Scientist: The target is nicotinamide-nucleotide adenylyltransferase, an enzyme of NAD biosynthesis. Its sequence is: MKRAFYVGRFQPFHYGHEKILNTIAEEVDEVVIGIGSAQKSHSTRDPFTAGERVEMVLKSLENFPIRHYIIPLQDVEYNALWVPHVKSMSPKFDVAYSNNPLVIQLFTEAGIEVRRPAMHERSIYSGTAIRKSMIESKNREWTEYVPPTVAEVIDEVGGICRIKRVSGNDE

Our starting nanobody, numbered sequentially along the chain, is: EVQLQASGGGLVQAGGSLRLSCAASRSLFDFFIMGWYRQAPGKQRELVASILKSGKAFYPDSVKGRFAISRDNAENTVYLQMNSLKPEDTAVYYCNTGSWGSPKFWGQGTQVTVSS

A model of the two together, with the target as the first chain:
């Protein structure tokens, strides 16, 4: 039995994240999904709470074929303490998946195997682009980039109104 | 253009076999998972099989060992081989792609009827 660790901000969870999780499901038996910067919400770059993001991920992975754990992870001030923090909050894991250079370096220094999932040319699935679409869209174009379950959570929490207000674009 | 085309349904006696196929556009086939759902009269759609790009397949217990999903990446086609069919397998079968929790893209359904 092999367990992976994968962390993202999920602001919001989108098809790009799901693509990486599909790669993980091909290679391991279980995955710990860390929700990074769990303490951040109600800003342009981080509009959703950790609880809202937990729901986005959970609902979008309902029929996901491997066991998964969803663990909110707050930031820590000292990068050298980040891997111990992750380990303290997570079930034991054997391999980390990331394309973030800092995350890769920190796990490598800790002696943990790191895998870099291939990035598809469909970089249109990015949190920055999706949040921009949520702020500027008048016809819900942002829904094309997220699972329907994520769109439902965003609607239930009034997410579009929220991000427009906190960004100063709520005309 | 996004297209999912399912075929292969029909009438079969209990214990028999059918093979369903579904052709998809390359963009759906290469990026998203592929799968089959079914819906019996008066019931909700339920997952029957899913397959990753590598060919790794997943099944619920109700069909495990009887159904086999496979894919032909060169032809952007996914198949469902259904063996040892039971009257309880009678349903409209849909191929799909997208998210695990609520697939976004669905094909036309194909009727499978298993007579006792």
């Amino acid at each position: 039995m092999k367990r992976a660790f994968y962390v993202g901000r999920f602001q919001p969870f989108h098809y790009g994240h799901e693509k990486i999780l599909n790669t993980i499901a091909e290679e391991v038996d279980e995955v710990v999904i860390g929700i990074g910067s769990a303490q951040k919400s109600h800003s342009t770059r981080d509009p959703f709470t950790a609880g809202e993001r937990v729901e986005m991920v959970l609902k979008s992975l309902e029929n996901f074929p491997i066991r998964h754990y969803i663990i909110p992870l707050q930031d820590v001030e000292y990068n050298a303490l980040w891997v111990p923090h992750v380990k303290s909050m997570s079930p034991k894991f054997d391999v980390a998946y990331s394309n973030n250079p800092l995350v890769i370096q920190l796990f490598t220094e800790a002696g943990i195997e790191v895998r870099r999932p291939a990035m598809h040319e469909r970089s249109i699935y990015s949190g920055t682009a999706i949040r921009k679409s949520m702020i500027e869209s008048k016809n819900r174009e942002w829904t094309e980039y997220v699972p329907p379950t994520v769109a439902e959570v965003i609607d239930e929490v009034g997410g579009i109104c929220r991000i427009k207000r906190v960004s100063g674009n709520d005309e | 253009e996004v297209q999912l085309q399912a075929s292969g349904g029909g009438l079969v006696q209990a214990g028999g076999s059918l093979r369903l196929s579904c052709a998809a556009s390359r963009s759906l086939f290469d990026f998203f998972i592929m799968g089959w759902y079914r819906q019996a009269p008066g019931k909700q759609r339920e997952l029957v099989a899913s397959i990753l790009k590598s060919g790794k397949a997943f099944y619920p217990d109700s069909v495990k060992g009887r159904f086999a999903i496979s894919r032909d990446n060169a032809e952007n086609t996914v198949y469902l081989q259904m063996n040892s069919l039971k009257p309880e397998d009678t349903a409209v079968y849909y191929c799909n792609t997208g998210s695990w929790g609520s697939p976004k893209f669905w094909g036309q359904g194909t009727q499978v009827t298993v007579s006792s």

Where does it sit?

Colleague: Against the target's helix bearing Glu18, Asn22, Ala25 and Glu26, and the stretch from Ser60 to Pro65. Every structure and outcome here is computed, and none is measured. Each mutant is compared with its parent, the best design so far.

Scientist: Take F31L+L52E+S54D. In CDR1, Phe31 rests on the target's Tyr15, Lys19 and Tyr125. In CDR2, Leu52 lies against its Asn22, Ala25 and Glu26, and Ser54 hydrogen-bonds to Glu26. Gain, loss or neutral for binding?

Colleague: A large predicted loss, with no reliable pose. Two new acids near Glu26 could repel it, but the substitutions can't be separated.

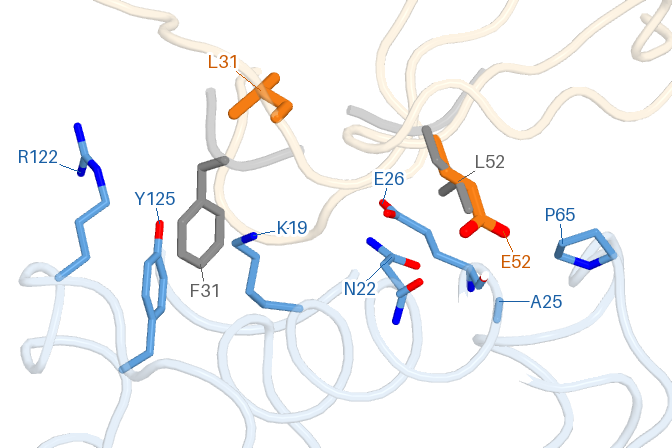
F31L and L52E on the parent's pose near the target's Lys19, Asn22 and Glu26, with old side chains gray, new ones orange and target residues blue. Here and below, any dashes link polar atoms that lie close in one sampled model; only those that persist from model to model count as bonds in the text.

Scientist: In CDR3, Ser99 hydrogen-bonds to the target's Glu18 and Ser60 backbone and touches Pro147. Would S99P improve on the parent?

Colleague: No, it's a major predicted setback, with no dependable placement. Proline cannot donate hydrogen bonds and may also distort the loop.

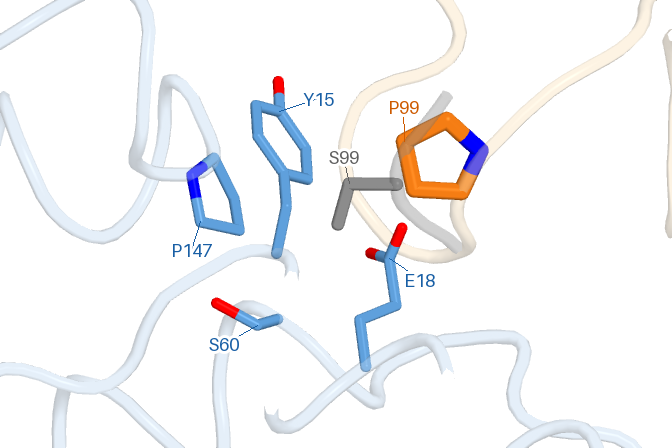
S99P with the target's Glu18, Ser60 and Pro147.

Scientist: Ile33 in CDR1 only grazes the target's Asn22. What affinity change is expected for I33L?

Colleague: A decrease. Leucine makes no consistent contact, Phe31 and Phe32 leave the target's Tyr15, and Phe31 also leaves Tyr125. Position 33 may influence how CDR1 sits.

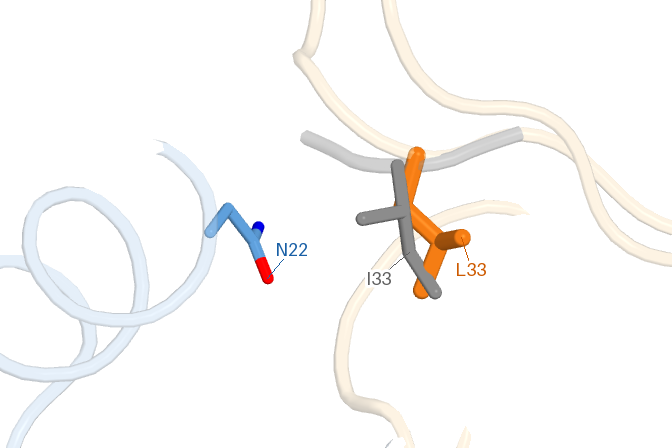
I33L with the target's Asn22.

Scientist: How would you label F31Q, replacing the ring against the target's Tyr15, Lys19 and Tyr125?

Colleague: A predicted loss. Glutamine finds no stable partner. Ile33 settles against Asn22, but three CDR3 residues lose packing, suggesting the ring helps seat this parent.

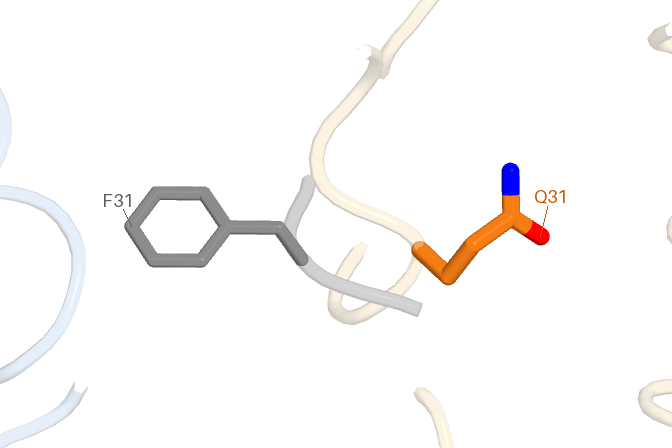
F31Q, with the parent laid onto the mutant's pose and no target residue close enough to draw.

Scientist: Would L52H be an improvement where leucine meets the target's Asn22, Ala25 and Glu26?

Colleague: No, a severe setback in the prediction, with no trustworthy pose. A flat, polar ring may fit poorly against Ala25.

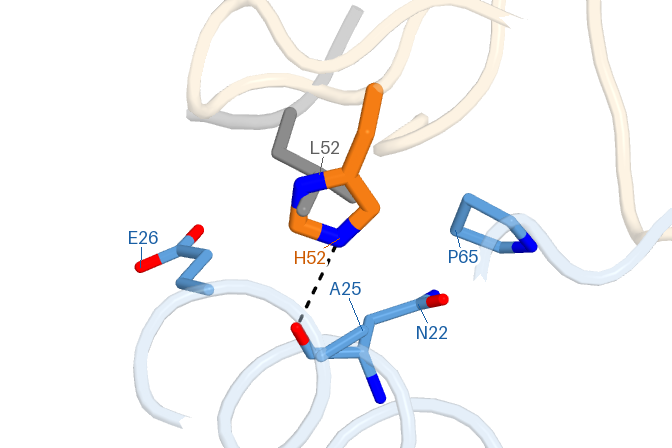
L52H with the target's Asn22, Ala25 and Glu26.

Scientist: And the expected affinity change for L52I, against those same residues?

Colleague: A large decrease, again without a reliable pose. Isoleucine is similarly hydrophobic but branches nearer the backbone, so shape probably matters here.

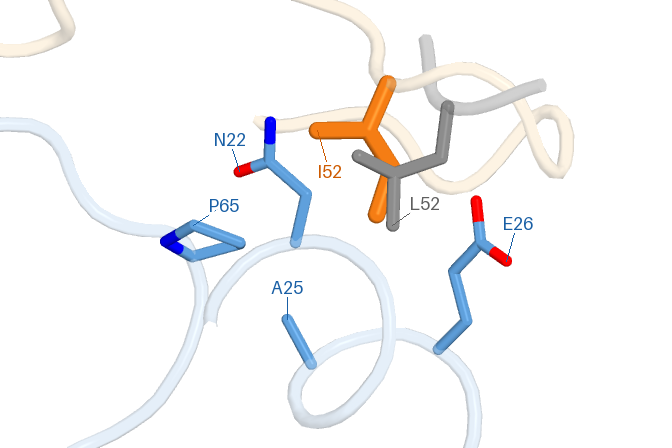
L52I with the target's Asn22, Ala25 and Glu26.

Scientist: S54N changes the serine that hydrogen-bonds to the target's Glu26. Gain, loss or neutral?

Colleague: A predicted gain, so this becomes the parent. Asn54 bonds to Glu26 through its own backbone and also packs against it. The larger, uncharged side chain probably covers that acid better.

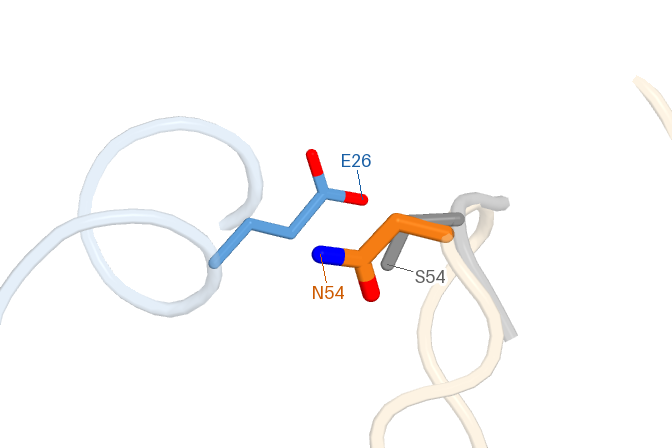
S54N with the target's Glu26.

Scientist: Ile33 grazes the target's Asn22, CDR2's Lys56 bonds to the Ala25 backbone, and CDR3's Ser102 brushes Pro148 and Thr149. Would I33P+K56R+S102L serve us better?

Colleague: Yes, a predicted improvement, and all three carry forward. Pro33 packs against Asn22 and Leu102 against Pro148. Arg56 bonds to the Ala25 and Val28 backbones, lies along Glu26 and forms a salt bridge with Asp29. Our Phe58 also reaches Ile66. Arginine's multiple donors plausibly suit this acidic edge, but no single substitution can take the credit.

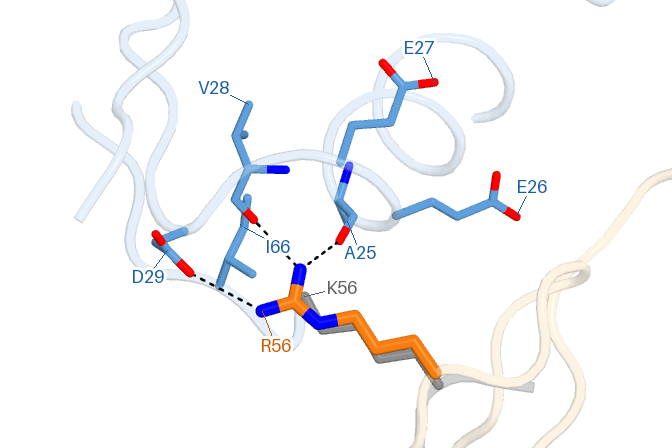
K56R with the target's Ala25, Glu26, Val28 and Asp29.

Scientist: Phe58 in CDR2 now covers the target's Pro65 and Ile66. What should F58N do to affinity?

Colleague: A decrease is predicted. Asparagine keeps Pro65, which Leu52 now touches too, but loses Ile66, and Arg56 stops packing against Glu26. A small amide probably covers this hydrophobic patch poorly.

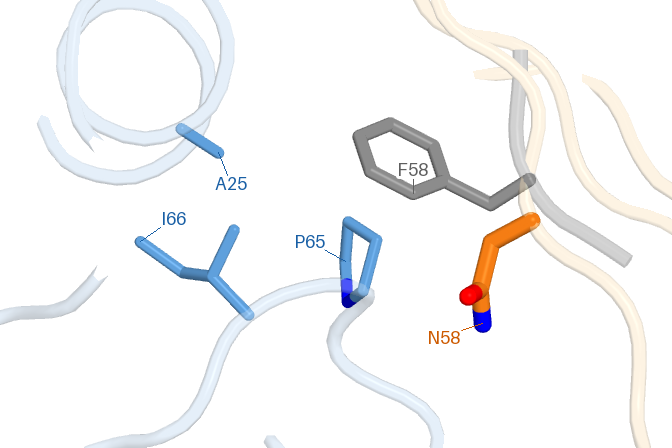
F58N with the target's Pro65 and Ile66.

Scientist: Phe32 in CDR1 leans on the target's Tyr15. Which label does F32N get?

Colleague: A predicted gain, giving a new parent. Asn32 merely skims Lys19, Phe31 leaves Tyr125, and our Trp100 loses packing against Asn22. Our Lys53 no longer sits near the like-charged Lys19, but that also happens with F58N, so the contacts don't really explain the gain.

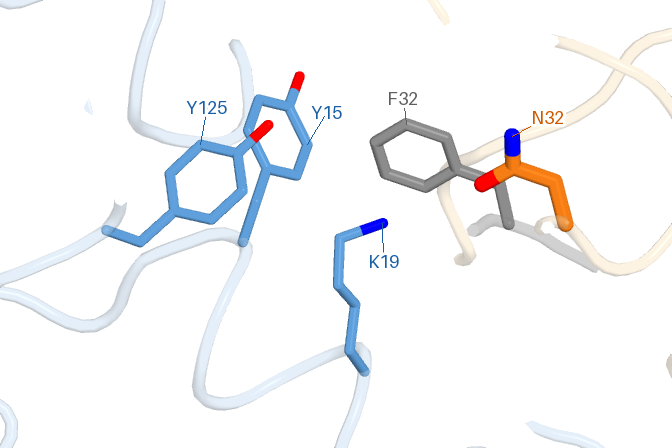
F32N with the target's Tyr15, Lys19 and Tyr125.

Scientist: Leu52 touches the target's Ala25 and Glu26, Asn54 holds Glu26, and Phe58 covers Pro65 and Ile66. Would L52Y+N54R+F58M beat the parent?

Colleague: No, it's a major predicted setback, with no credible pose. Earlier mutants make losing Leu52 a suspect, though any of the three could contribute.

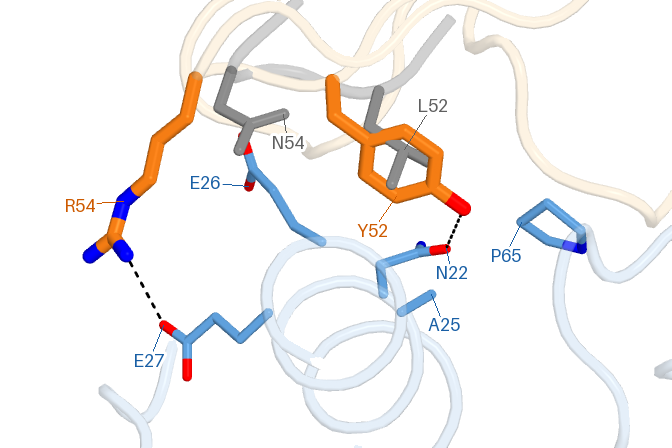
L52Y and N54R with the target's Ala25, Glu26 and Pro65.

Scientist: In this parent, Phe31 rests on the target's Glu121. What change in affinity is expected from F31Y?

Colleague: None to speak of, so phenylalanine stays. Tyrosine just brushes Lys19, and Trp100 regains its packing against Asn22. Either ring seems acceptable here.

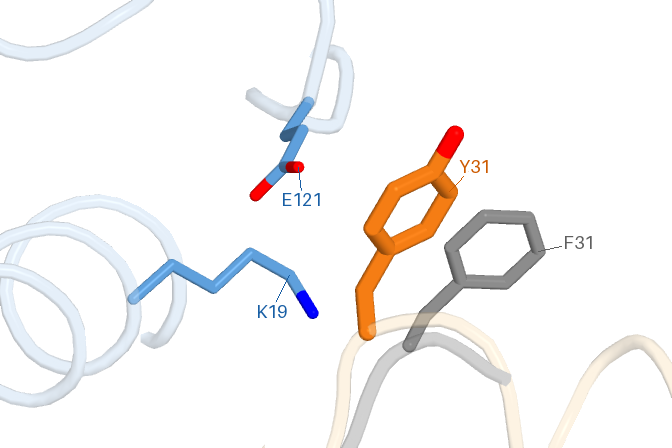
F31Y with the target's Lys19 and Glu121.

Scientist: Gly101 in CDR3 makes a backbone-to-backbone hydrogen bond with the target's Ser60. Is G101R a gain, a loss or neutral?

Colleague: A large predicted loss. Arginine hardly reaches Ser60 and Pro148. Although Asn54 gains a bond to the Glu26 backbone, Trp100 loses its backbone bond to Glu18 and its contact with Pro65. Glycine probably lets the loop approach closely.

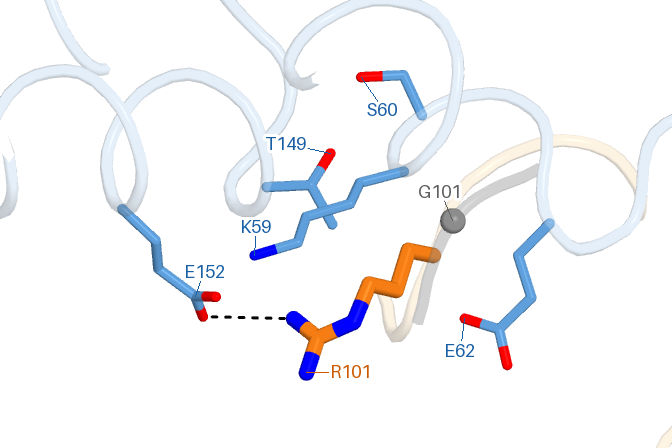
G101R with the target's Lys59, Ser60 and Glu62.

Scientist: Arg56 grips the target from Ala25 to Asp29, and CDR3's Gly98 skims Glu18. Trp100 packs against Glu18, Leu61 and Asn63 through Pro65, and hydrogen-bonds to Glu18, Asn22 and Asn63. Would R56K+G98K+W100Y be a step up?

Colleague: No, the prediction is far worse and gives no reliable placement. Tyrosine may underfill tryptophan's site and Lys98 may crowd it, but neither effect is isolated.

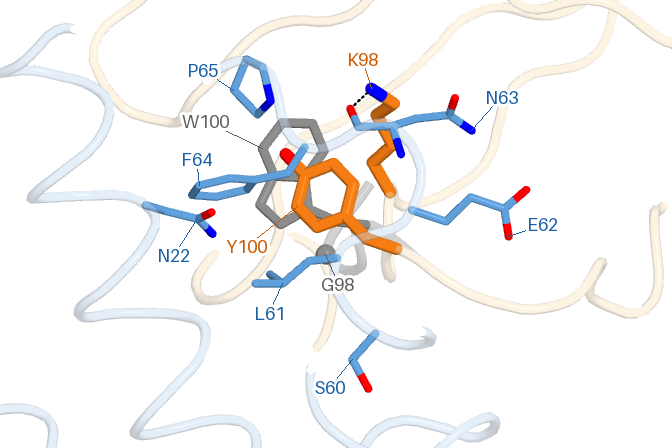
W100Y and G98K with the target's Asn22, Leu61, Asn63 and Pro65.

Scientist: What is the expected affinity change for L52R, where leucine meets the target's Ala25 and Glu26?

Colleague: A large decrease, with no dependable pose. Opposite charge to Glu26 apparently cannot replace leucine's fit.

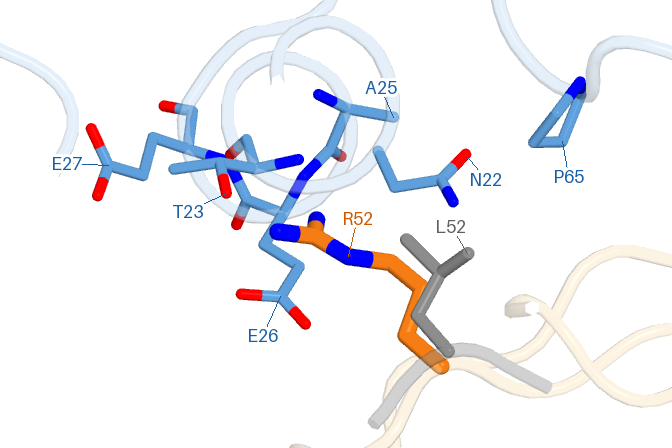
L52R on the parent's pose near the target's Ala25, Glu26 and Glu27.

Scientist: Which design comes out best?

Colleague: The one carrying F32N+I33P+S54N+K56R+S102L. It has a confidently modelled interface and is predicted to bind far better than the start: EVQLQASGGGLVQAGGSLRLSCAASRSLFDFNPMGWYRQAPGKQRELVASILKNGRAFYPDSVKGRFAISRDNAENTVYLQMNSLKPEDTAVYYCNTGSWGLPKFWGQGTQVTVSS

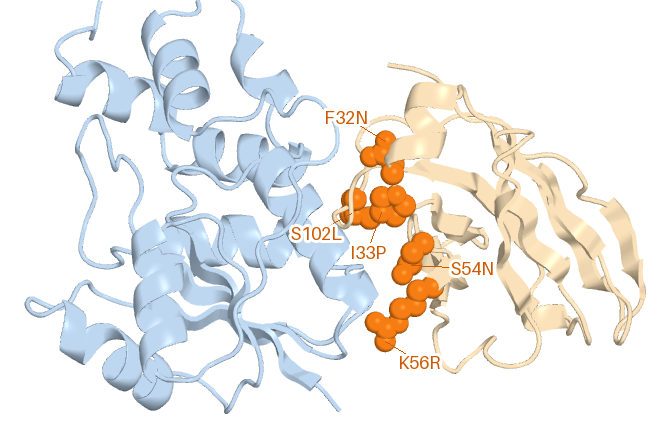
The final complex, with the target pale blue, the binder pale orange and side chains that differ from the start as orange spheres.

Scientist: So what does this target want?

Colleague: The predictions favor a CDR3 with Trp100 set between the target's Asn22 and its Leu61–Pro65 stretch, and Gly101 close against Ser60. In CDR2, they favor Leu52 against Ala25, neutral Asn54 on Glu26 and a large hydrophobic residue, Phe58, over Pro65 and Ile66. Arg56 reaching Asp29 and Pro33 against Asn22 have support only together with Leu102. CDR1 appears to prefer a ring at 31, and asparagine over phenylalanine at 32. The predictions argue against proline at 99, bulk at 101, leucine at 33, a small polar residue at 58, and every tested replacement of Leu52, even isoleucine.